The target is the Hpt domain-containing protein from Oxynema.

Target sequence: MFDFERLEEISGGDLEFQREILEAFLEDSRETLVRVRQSWQSQDAGAIADGAHQIKGSSSNVGASSIQKIALELESQAKQGNLTDTLACIEGLEEQLDGVSLFIRERLSA

Starting nanobody (VHH) binder, numbered sequentially along the chain: QVQLVESGGGLVQAGGSLRLSCAASGSISRIDAMGWYRQAPGKQRDFLAVILEEGVAFYADSVKGRFTISRDNAKNTAYLQMNSLKVEDTAVYYCAATVAEVPGELYWGQGTQVTVSS

Predicted complex (target, then binder):
């Protein structure tokens, strides 16, 4: 799910700072993914690709490796116009973001 | 060593704008993350925003749409542009940062006062 070395780098070992970063990432990614799902419903491949690109960049920077991989695949499929499999990627991202929420609650709640 | 110095605080009327700066000095090749917090008298420190090395930024809900964080890597400086200021934004604003040279440490500035008058 995470590159823990990256999480340590950006947080400086401060669990409150790490929690704030991850909560903000989670909220931002969920908002973007709502827009991506709407774009999928309207068959707007460009908007899907833009949202996927944003999630890919955000997840790479916080070390959310599993989300980064799915976002990369979603971006690639959307850029090629292959919208058939993008729903599975969107659903995979939703599931992974729920996993981030669980990680924050279980590991960073002190 | 690494030092963070905030500047740009002051007195402003409600509805106004301020731009805070946080300059990092010392032996720094890369700042991994830089963030802003604030603390009003008698209250807990509140997270506001963070910007990561590639320019990816995240915001607390309370300031989303009003505050913008940015960075100038050539100057090792982060900025907080604060618009549409409210009396409740009155606080001491702190910069925090992590740097590649000292993994596992979070550095803090001394703070800059922002006072918003009605």
């Amino acid at each position: 799910m995470f590159d823990f070395e990256r999480l340590e780098e950006i947080s400086g070992g401060d669990l409150e700072f790490q929690r704030e970063i991850l909560e903000a990432f989670l909220e931002d990614s969920r908002e973007t993914l709502v827009r991506v799902r709407q774009s999928w419903q309207s068959q707007d491949a460009g908007a899907i690709a833009d949202g996927a690109h944003q999630i890919k960049g955000s997840s790479s920077n916080v070390g959310a490796s599993s989300i980064q991989k799915i976002a990369l695949e979603l971006e690639s499929q959307a850029k090629q116009g292959n919208l058939t499999d993008t729903l599975a990627c969107i659903e995979g991202l939703e599931e992974q973001l729920d996993g981030v929420s669980l990680f924050i609650r279980e590991r960073l709640s002190a | 060593q690494v030092q963070l110095v905030e500047s740009g605080g002051g007195l402003v009327q409600a509805g106004g704008s301020l731009r805070l700066s946080c300059a990092a000095s010392g032996s720094i090749s890369r700042i991994d993350a830089m963030g802003w917090y604030r603390q009003a008298p008698g209250k807990q420190r509140d997270f506001l925003a963070v910007i990561l090395e590639e320019g990816v930024a995240f915001y607390a809900d309370s300031v989303k749409g009003r505050f913008t964080i940015s960075r100038d890597n050539a100057k090792n400086t982060a900025y907080l542009q604060m618009n549409s200021l409210k009396v409740e934004d009155t606080a001491v604003y702190y910069c925090a940062a992590t740097v590649a040279e000292v993994p596992g440490e979070l550095y803090w500035g001394q703070g800059t006062q922002v006072t918003v008058s009605s």

All structures and binding effects described here are computed predictions, not measurements.

## Mutant 1: Ala33Leu

Q: Ala33Leu enlarges a binder CDR1 residue that rests against target Phe17. How would you characterise the binding outcome?

A: Predicted binding is greatly impaired, so the starting sequence remains the working design. Leu33 reaches target Ile10 and Ile21 as well as Phe17, and binder Asp32 gains a salt bridge to target Arg6. However, binder Thr98 loses its hydrogen bond to the Ile10 backbone, suggesting that the extra bulk disturbs a close fit.

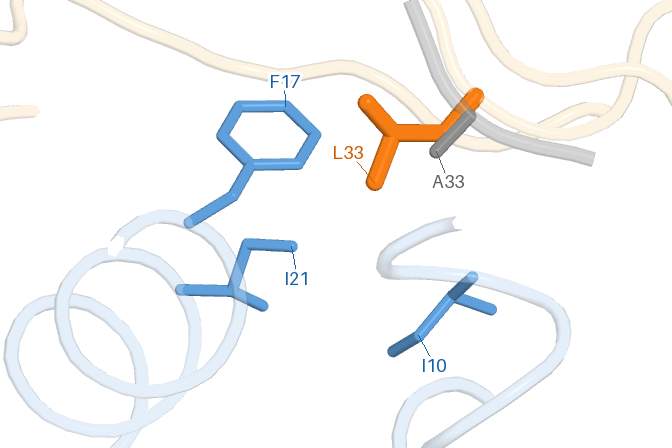
Ala33Leu beside target Ile10, Phe17 and Ile21, with the old side chain gray, the new one orange and target residues blue. In every panel, a dashed line is a polar contact in that particular model; the text follows the consensus of the predictions, so the two can differ.

## Mutant 2: Glu53Gln

Q: Glu53Gln removes the charge from a binder CDR2 residue with no steady target contact. Could it give a tighter hold?

A: No, the predicted hold stays similar, and Glu53 is kept. Gln53 finds no lasting partner either, which probably explains the result. Elsewhere, binder Gly104 gains a backbone hydrogen bond with target Gly12, while binder Val56 loses touch with target Ser58.

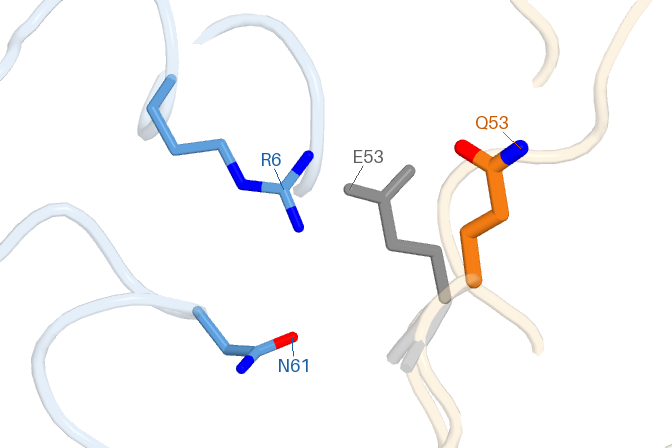
Glu53Gln with target Arg6 and Asn61.

## Mutant 3: Glu53Phe

Q: What's the binding outcome of Glu53Phe, which puts an aromatic ring at the same unengaged binder position?

A: No meaningful shift is predicted, and the working design stands. The ring does not settle against the target, so it probably buries little hydrophobic surface. Binder Arg30 now lies near target Arg6, another positive charge.

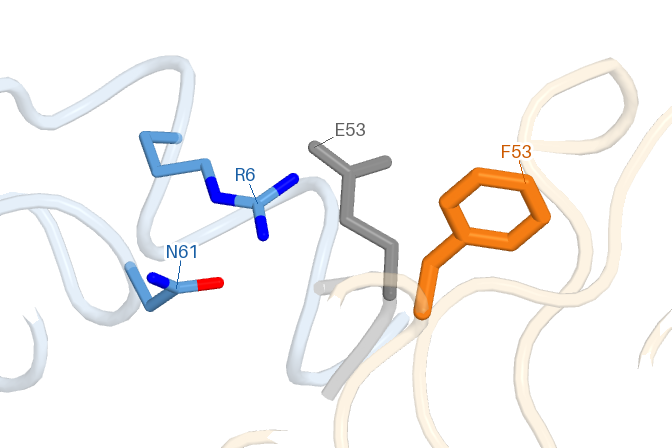
Glu53Phe with target Arg6 and Asn61.

## Mutant 4: Glu53Tyr

Q: Glu53Tyr exchanges that unpartnered glutamate for a ring bearing a hydroxyl. How would you characterise the outcome?

A: Modelled binding is essentially unchanged, and Glu53 stays. Tyr53 makes no lasting contact, and binder Arg30 again approaches target Arg6. With acid, amide and aromatic side chains faring alike, this one appears to contribute little.

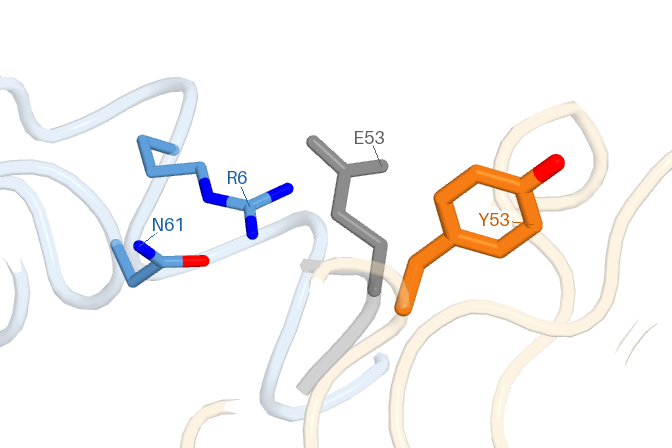
Glu53Tyr with target Arg6 and Asn61.

## Mutant 5: Leu106Tyr

Q: Leu106Tyr alters a binder CDR3 residue lying against target Asp14, in a loop, and Phe17, in a helix. Could it tighten the hold?

A: No, the predicted hold is far looser, and Leu106 is retained. The mutant cannot be placed reliably on the target, so its contacts offer no explanation. One possibility is that the long, rigid ring does not fit where leucine does.

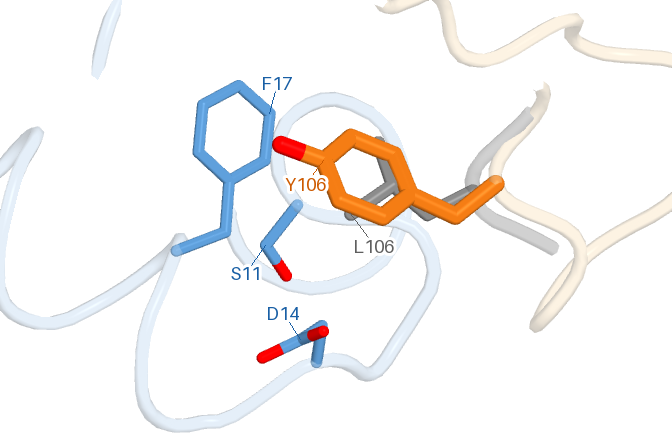
Leu106Tyr with target Ser11, Asp14 and Phe17.

## Mutant 6: Gly104Val

Q: Gly104Val adds a side chain to the binder's CDR3, where glycine only grazes target Gly12 and Gly13. What's the binding outcome?

A: A predicted improvement, and Val104 enters the working design. It packs against target Glu9 and Gly12, while binder Asp32 gains a salt bridge to target Arg6 and contact with Ile10. These gains seem to outweigh the costs: binder Glu105 loses its backbone hydrogen bond with Gly12, binder Val56 leaves target Ser58, and binder Arg30 nears the like-charged Arg6.

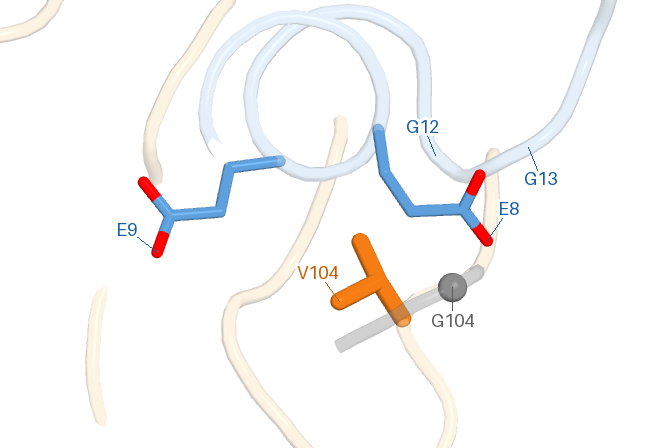
Gly104Val with target Glu8, Glu9, Gly12 and Gly13.

## Mutant 7: Leu106Lys

Q: Leu106Lys introduces a positive charge where the binder's leucine meets target Asp14 and Phe17. How would you characterise the outcome?

A: Binding is predicted to be severely impaired, and Leu106 stays. Lys106 keeps both contacts and forms a salt bridge with Asp14. Binder Tyr37 gains a hydrogen bond to target Glu20, while binder Asp32 loses contact with target Ile10. The new polar bonds probably fail to repay the cost of drawing a charge out of water beside Phe17.

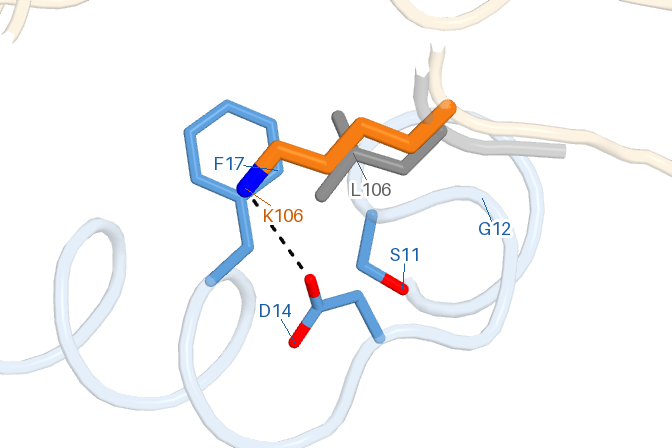
Leu106Lys with target Ser11, Gly12, Asp14 and Phe17.

## Mutant 8: Asp32Leu and Phe58Leu

Q: Asp32Leu and Phe58Leu come together. In the binder's CDR1, Asp32 forms a salt bridge with target Arg6 and touches Ile10, close to the negative charge of Glu9. In CDR2, Phe58 lies against target Ala24, Phe25, Ser58 and Val62. Could the pair give a tighter hold?

A: Yes, a tighter hold is predicted, and both join the working design. Leu32 packs against target Glu9, and Leu58 against target Ala24, Phe25 and Asp28. Binder Val56 regains target Ser58, although binder Leu52, Glu54 and Val104 lose their respective contacts with target Ile10, Arg6 and Glu9. Relief of charge repulsion at position 32 or a better fit at 58 could be responsible, but neither replacement is tested alone.

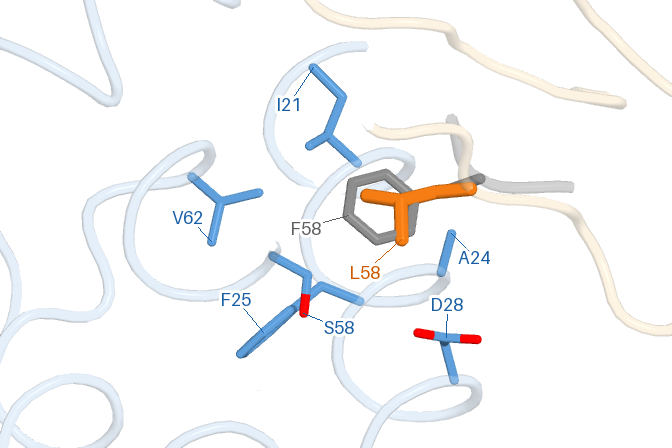
Phe58Leu with target Ile21, Ala24, Phe25, Asp28, Ser58 and Val62.

## Mutant 9: Leu106Gly

Q: What's the binding outcome of Leu106Gly, which removes the binder side chain touching target Asp14 and Phe17?

A: A large predicted reduction, so the working design is unchanged. Gly106 has no lasting target contact, and a restored salt bridge from binder Glu54 to target Arg6 does not compensate. Lost hydrophobic packing is the likely cause, perhaps along with a more flexible CDR3.

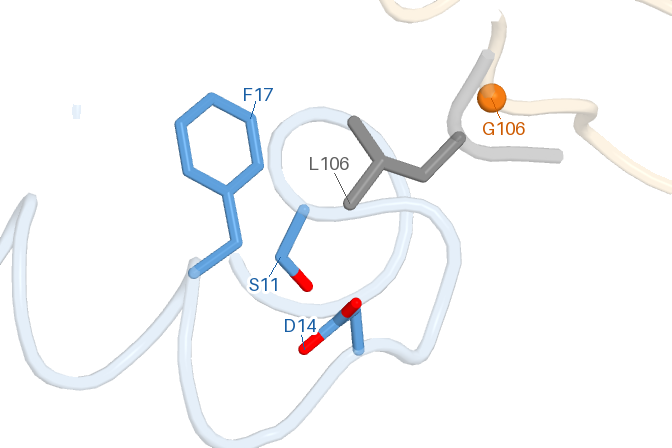
Leu106Gly with target Ser11, Asp14 and Phe17.

## Mutant 10: Leu58Met

Q: Leu58Met puts a longer, unbranched side chain where the binder meets target Ala24, Phe25 and Asp28. Could it tighten the hold?

A: No, the modelled hold is much looser, and Leu58 stays. Met58 keeps Ala24 and Phe25 but trades Asp28 for target Val62, while binder Glu54 pairs with target Arg6. Hydrophobicity alone seems insufficient here, and flexible methionine may fit the helical surface less snugly.

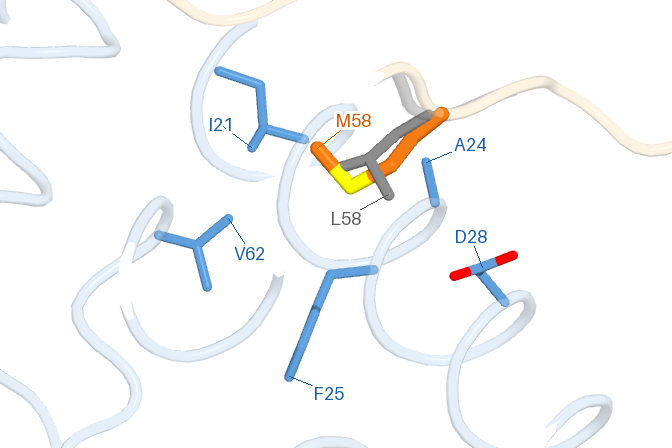
Leu58Met with target Ile21, Ala24, Phe25, Asp28 and Val62.

## Mutant 11: Leu58Pro

Q: Leu58Pro places a small, rigid ring at that same contact with target Ala24, Phe25 and Asp28. How would you characterise the outcome?

A: Predicted binding is sharply impaired, and proline is not adopted. Pro58 touches Ala24 and Asp28 but misses Phe25. Binder Val56 loses target Asn61, though binder Lys64 gains a salt bridge to target Glu27. Proline probably lacks the reach of leucine and may also distort the binder's backbone.

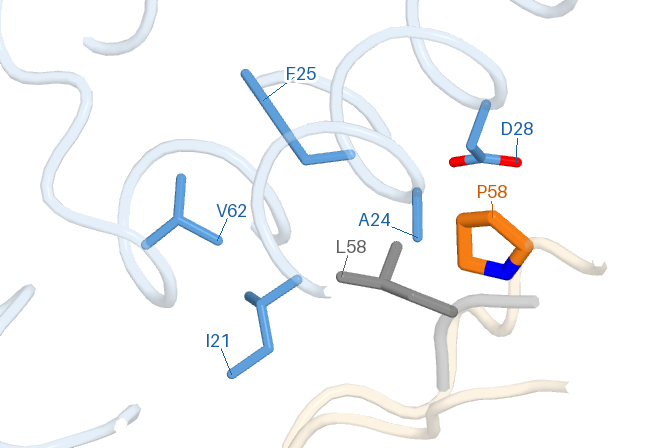
Leu58Pro with target Ile21, Ala24, Phe25, Asp28 and Val62.

## Mutant 12: Leu52Val and Leu106Tyr

Q: Leu52Val shortens a binder CDR2 residue touching target Asn61, while Leu106Tyr replaces the leucine against target Asp14 and Phe17. What's the binding outcome?

A: A large reduction in computed binding, and neither is kept. Both new residues retain the old partners, so the contacts do not explain the loss. Tyr106 is the likelier cause, given its effect alone in mutant 5, but Val52 may contribute.

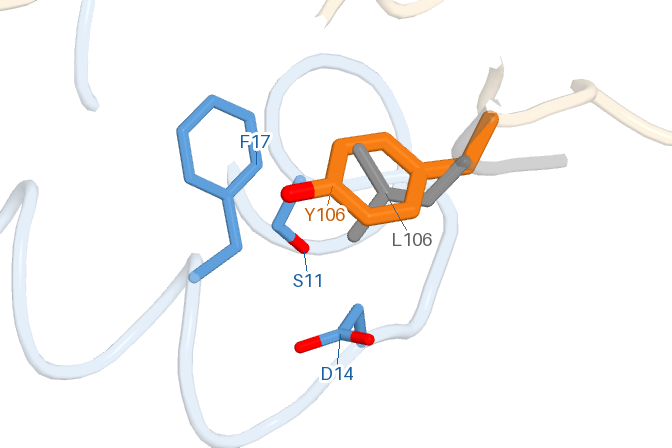
Leu106Tyr in the double mutant, with target Ser11, Asp14 and Phe17.

## Mutant 13: Val56His

Q: Val56His brings a polar ring to the binder's CDR2, where valine rests on target Ser58 and Asn61. Could it give a tighter hold?

A: No, a looser hold is predicted, and Val56 remains. His56 lies against target Gly57 and Ser58 and hydrogen-bonds to Asn61. That bond must compete with water and may be worth less than valine's compact nonpolar packing.

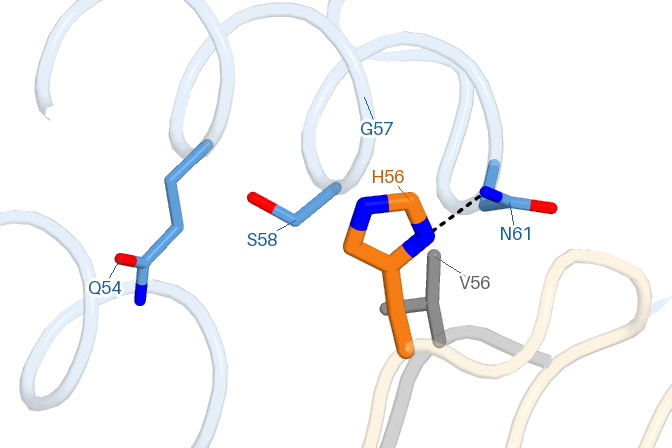
Val56His with target Gln54, Gly57, Ser58 and Asn61.

## Mutant 14: Leu58Ile

Q: Leu58Ile swaps the binder leucine touching target Ala24, Phe25 and Asp28 for its isomer. How would you characterise the outcome?

A: Modelled binding is greatly impaired, and Leu58 is kept. No dependable bound arrangement emerges, leaving no contacts to interpret. Since isoleucine has the same size but branches closer to the backbone, shape probably matters here.

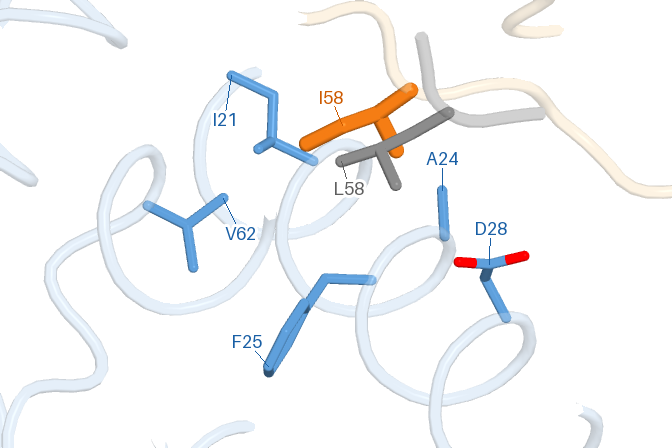
Leu58Ile with target Ile21, Ala24, Phe25, Asp28 and Val62.

## Mutant 15: Glu54Ala

Q: Glu54Ala trims a binder CDR2 residue that only brushes target Asn61. What's the binding outcome?

A: A predicted reduction, so Glu54 stays. Ala54 brushes Asn61 just as lightly, and direct contacts do not account for the difference. Glu54 pairs with target Arg6 in several other models, hinting that its negative charge is useful.

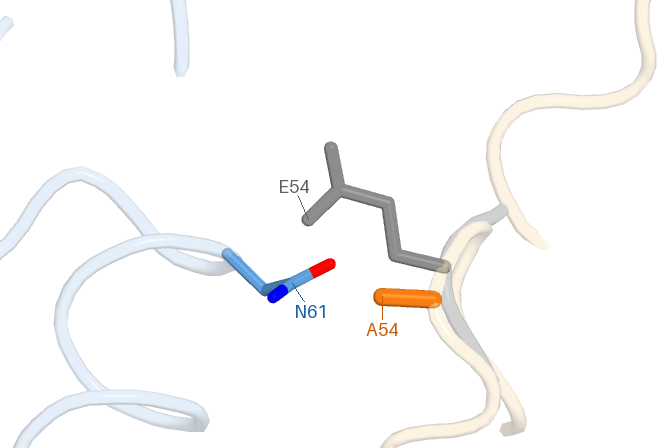
Glu54Ala with target Asn61.

## Mutant 16: Leu106Val

Q: Leu106Val shortens the binder side chain against target Asp14 and Phe17 while keeping it hydrophobic. How would you characterise the outcome?

A: Binding is expected to be much impaired, and the working design keeps Leu106. Val106 touches target Gly12 instead of Asp14 and Phe17. It appears too short to cover the aromatic ring as leucine does.

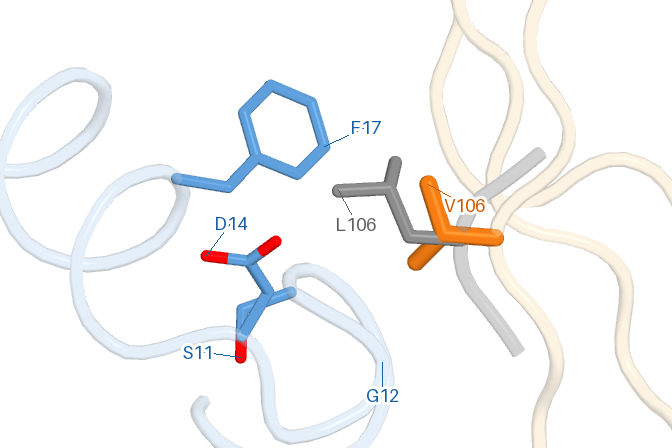
Leu106Val with target Ser11, Gly12, Asp14 and Phe17.

## Mutant 17: Leu58Trp

Q: Leu58Trp sets a large aromatic group where the binder's leucine meets target Ala24, Phe25 and Asp28. Could it tighten the hold?

A: No, the predicted hold is far looser, and Leu58 remains. Trp58 keeps those partners and extends to target Ser58 and Val62, while binder Val56 loses its own contact with that serine. The bulky ring may crowd its neighbours, so touching more of the target need not mean fitting it better.

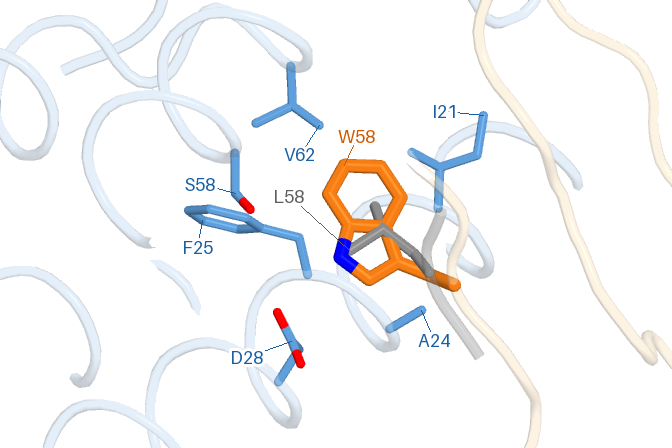
Leu58Trp with target Ile21, Ala24, Phe25, Asp28, Ser58 and Val62.

## Mutant 18: Tyr59Thr

Q: Tyr59Thr shrinks a binder CDR2 residue in only glancing contact with target Ala24. What's the binding outcome?

A: A reduction in modelled binding, and Tyr59 is retained. Thr59 likewise only grazes Ala24, while binder Glu54 gains a salt bridge to target Arg6 and binder Asp61 meets target Glu27. These contacts give no clear explanation, though tyrosine may help support the binder's own structure.

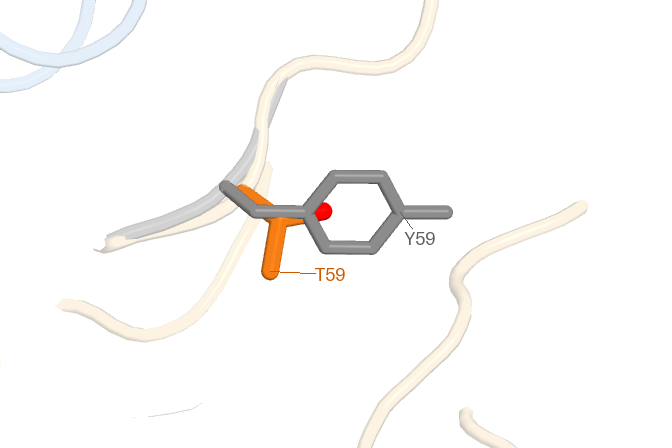
Tyr59Thr, with no target residue near enough to be drawn.

## Mutant 19: Val104Lys

Q: Val104Lys puts a long, positively charged side chain in the binder's CDR3, where valine touches target Gly12. How would you characterise the outcome?

A: Predicted binding improves, and Lys104 joins the working design. It still packs against Gly12, and binder Glu53 gains a backbone hydrogen bond to target Asn61. Lys104 forms no salt bridge, but longer-range attraction to target Glu8 and Glu9 may add to the packing it shares with valine.

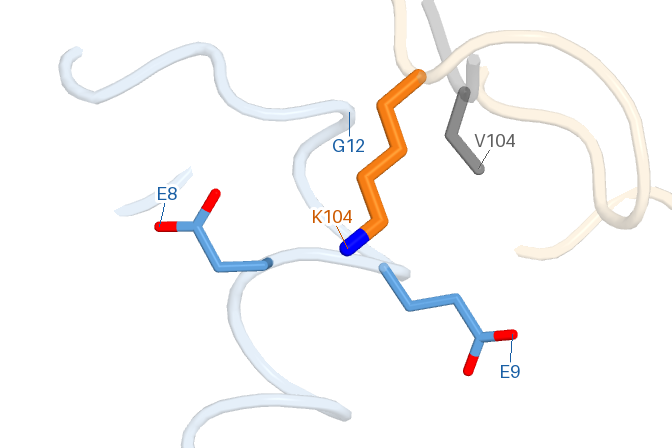
Val104Lys with target Glu8, Glu9 and Gly12.

## The final design

Mutant 19 is the best design overall. It carries Asp32Leu, Phe58Leu and Gly104Lys, has a confidently modelled interface, and is predicted to bind far better than the starting nanobody.

Final sequence: QVQLVESGGGLVQAGGSLRLSCAASGSISRILAMGWYRQAPGKQRDFLAVILEEGVALYADSVKGRFTISRDNAKNTAYLQMNSLKVEDTAVYYCAATVAEVPKELYWGQGTQVTVSS

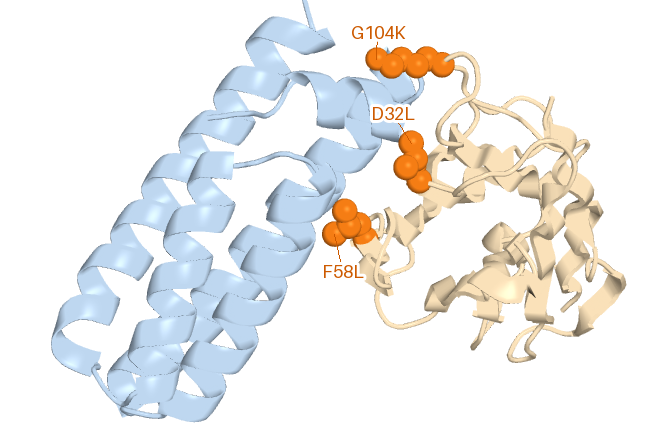
The whole final complex, with the target pale blue, the binder pale orange and side chains that differ from the start as orange spheres.

## What this target wants from a binder

The predictions favor closely fitted hydrophobic side chains, above all binder Leu58 against target Ala24, Phe25 and Asp28, and binder Leu106 against target Asp14 and Phe17. Binder Ala33, Tyr37, Val50 and Thr98 also gather around Phe17, while compact Val56 suits target Ser58 and Asn61. Binder Thr98 and Glu105 hydrogen-bond to the target backbone at Ile10 and Gly12, and binder Lys64 pairs with target Glu31, though no replacement tests these bonds directly.

Near the target's acidic Glu8 and Glu9, the models prefer lysine to valine, and valine to glycine, at binder position 104. Uncharged Leu32 may also help, but it appears only together with Leu58. Binder Glu54 and Tyr59 seem worth keeping. Position 53 tolerates amide and aromatic side chains in the starting design, although Glu53 forms a salt bridge with target Arg6 in the final one.

The predictions argue against leucine at binder position 33, histidine at 56, methionine, proline, isoleucine or tryptophan at 58, and tyrosine, lysine, glycine or valine at 106. At these positions they favor a side chain of matching shape over extra bulk, an added hydrogen bond or a new salt bridge.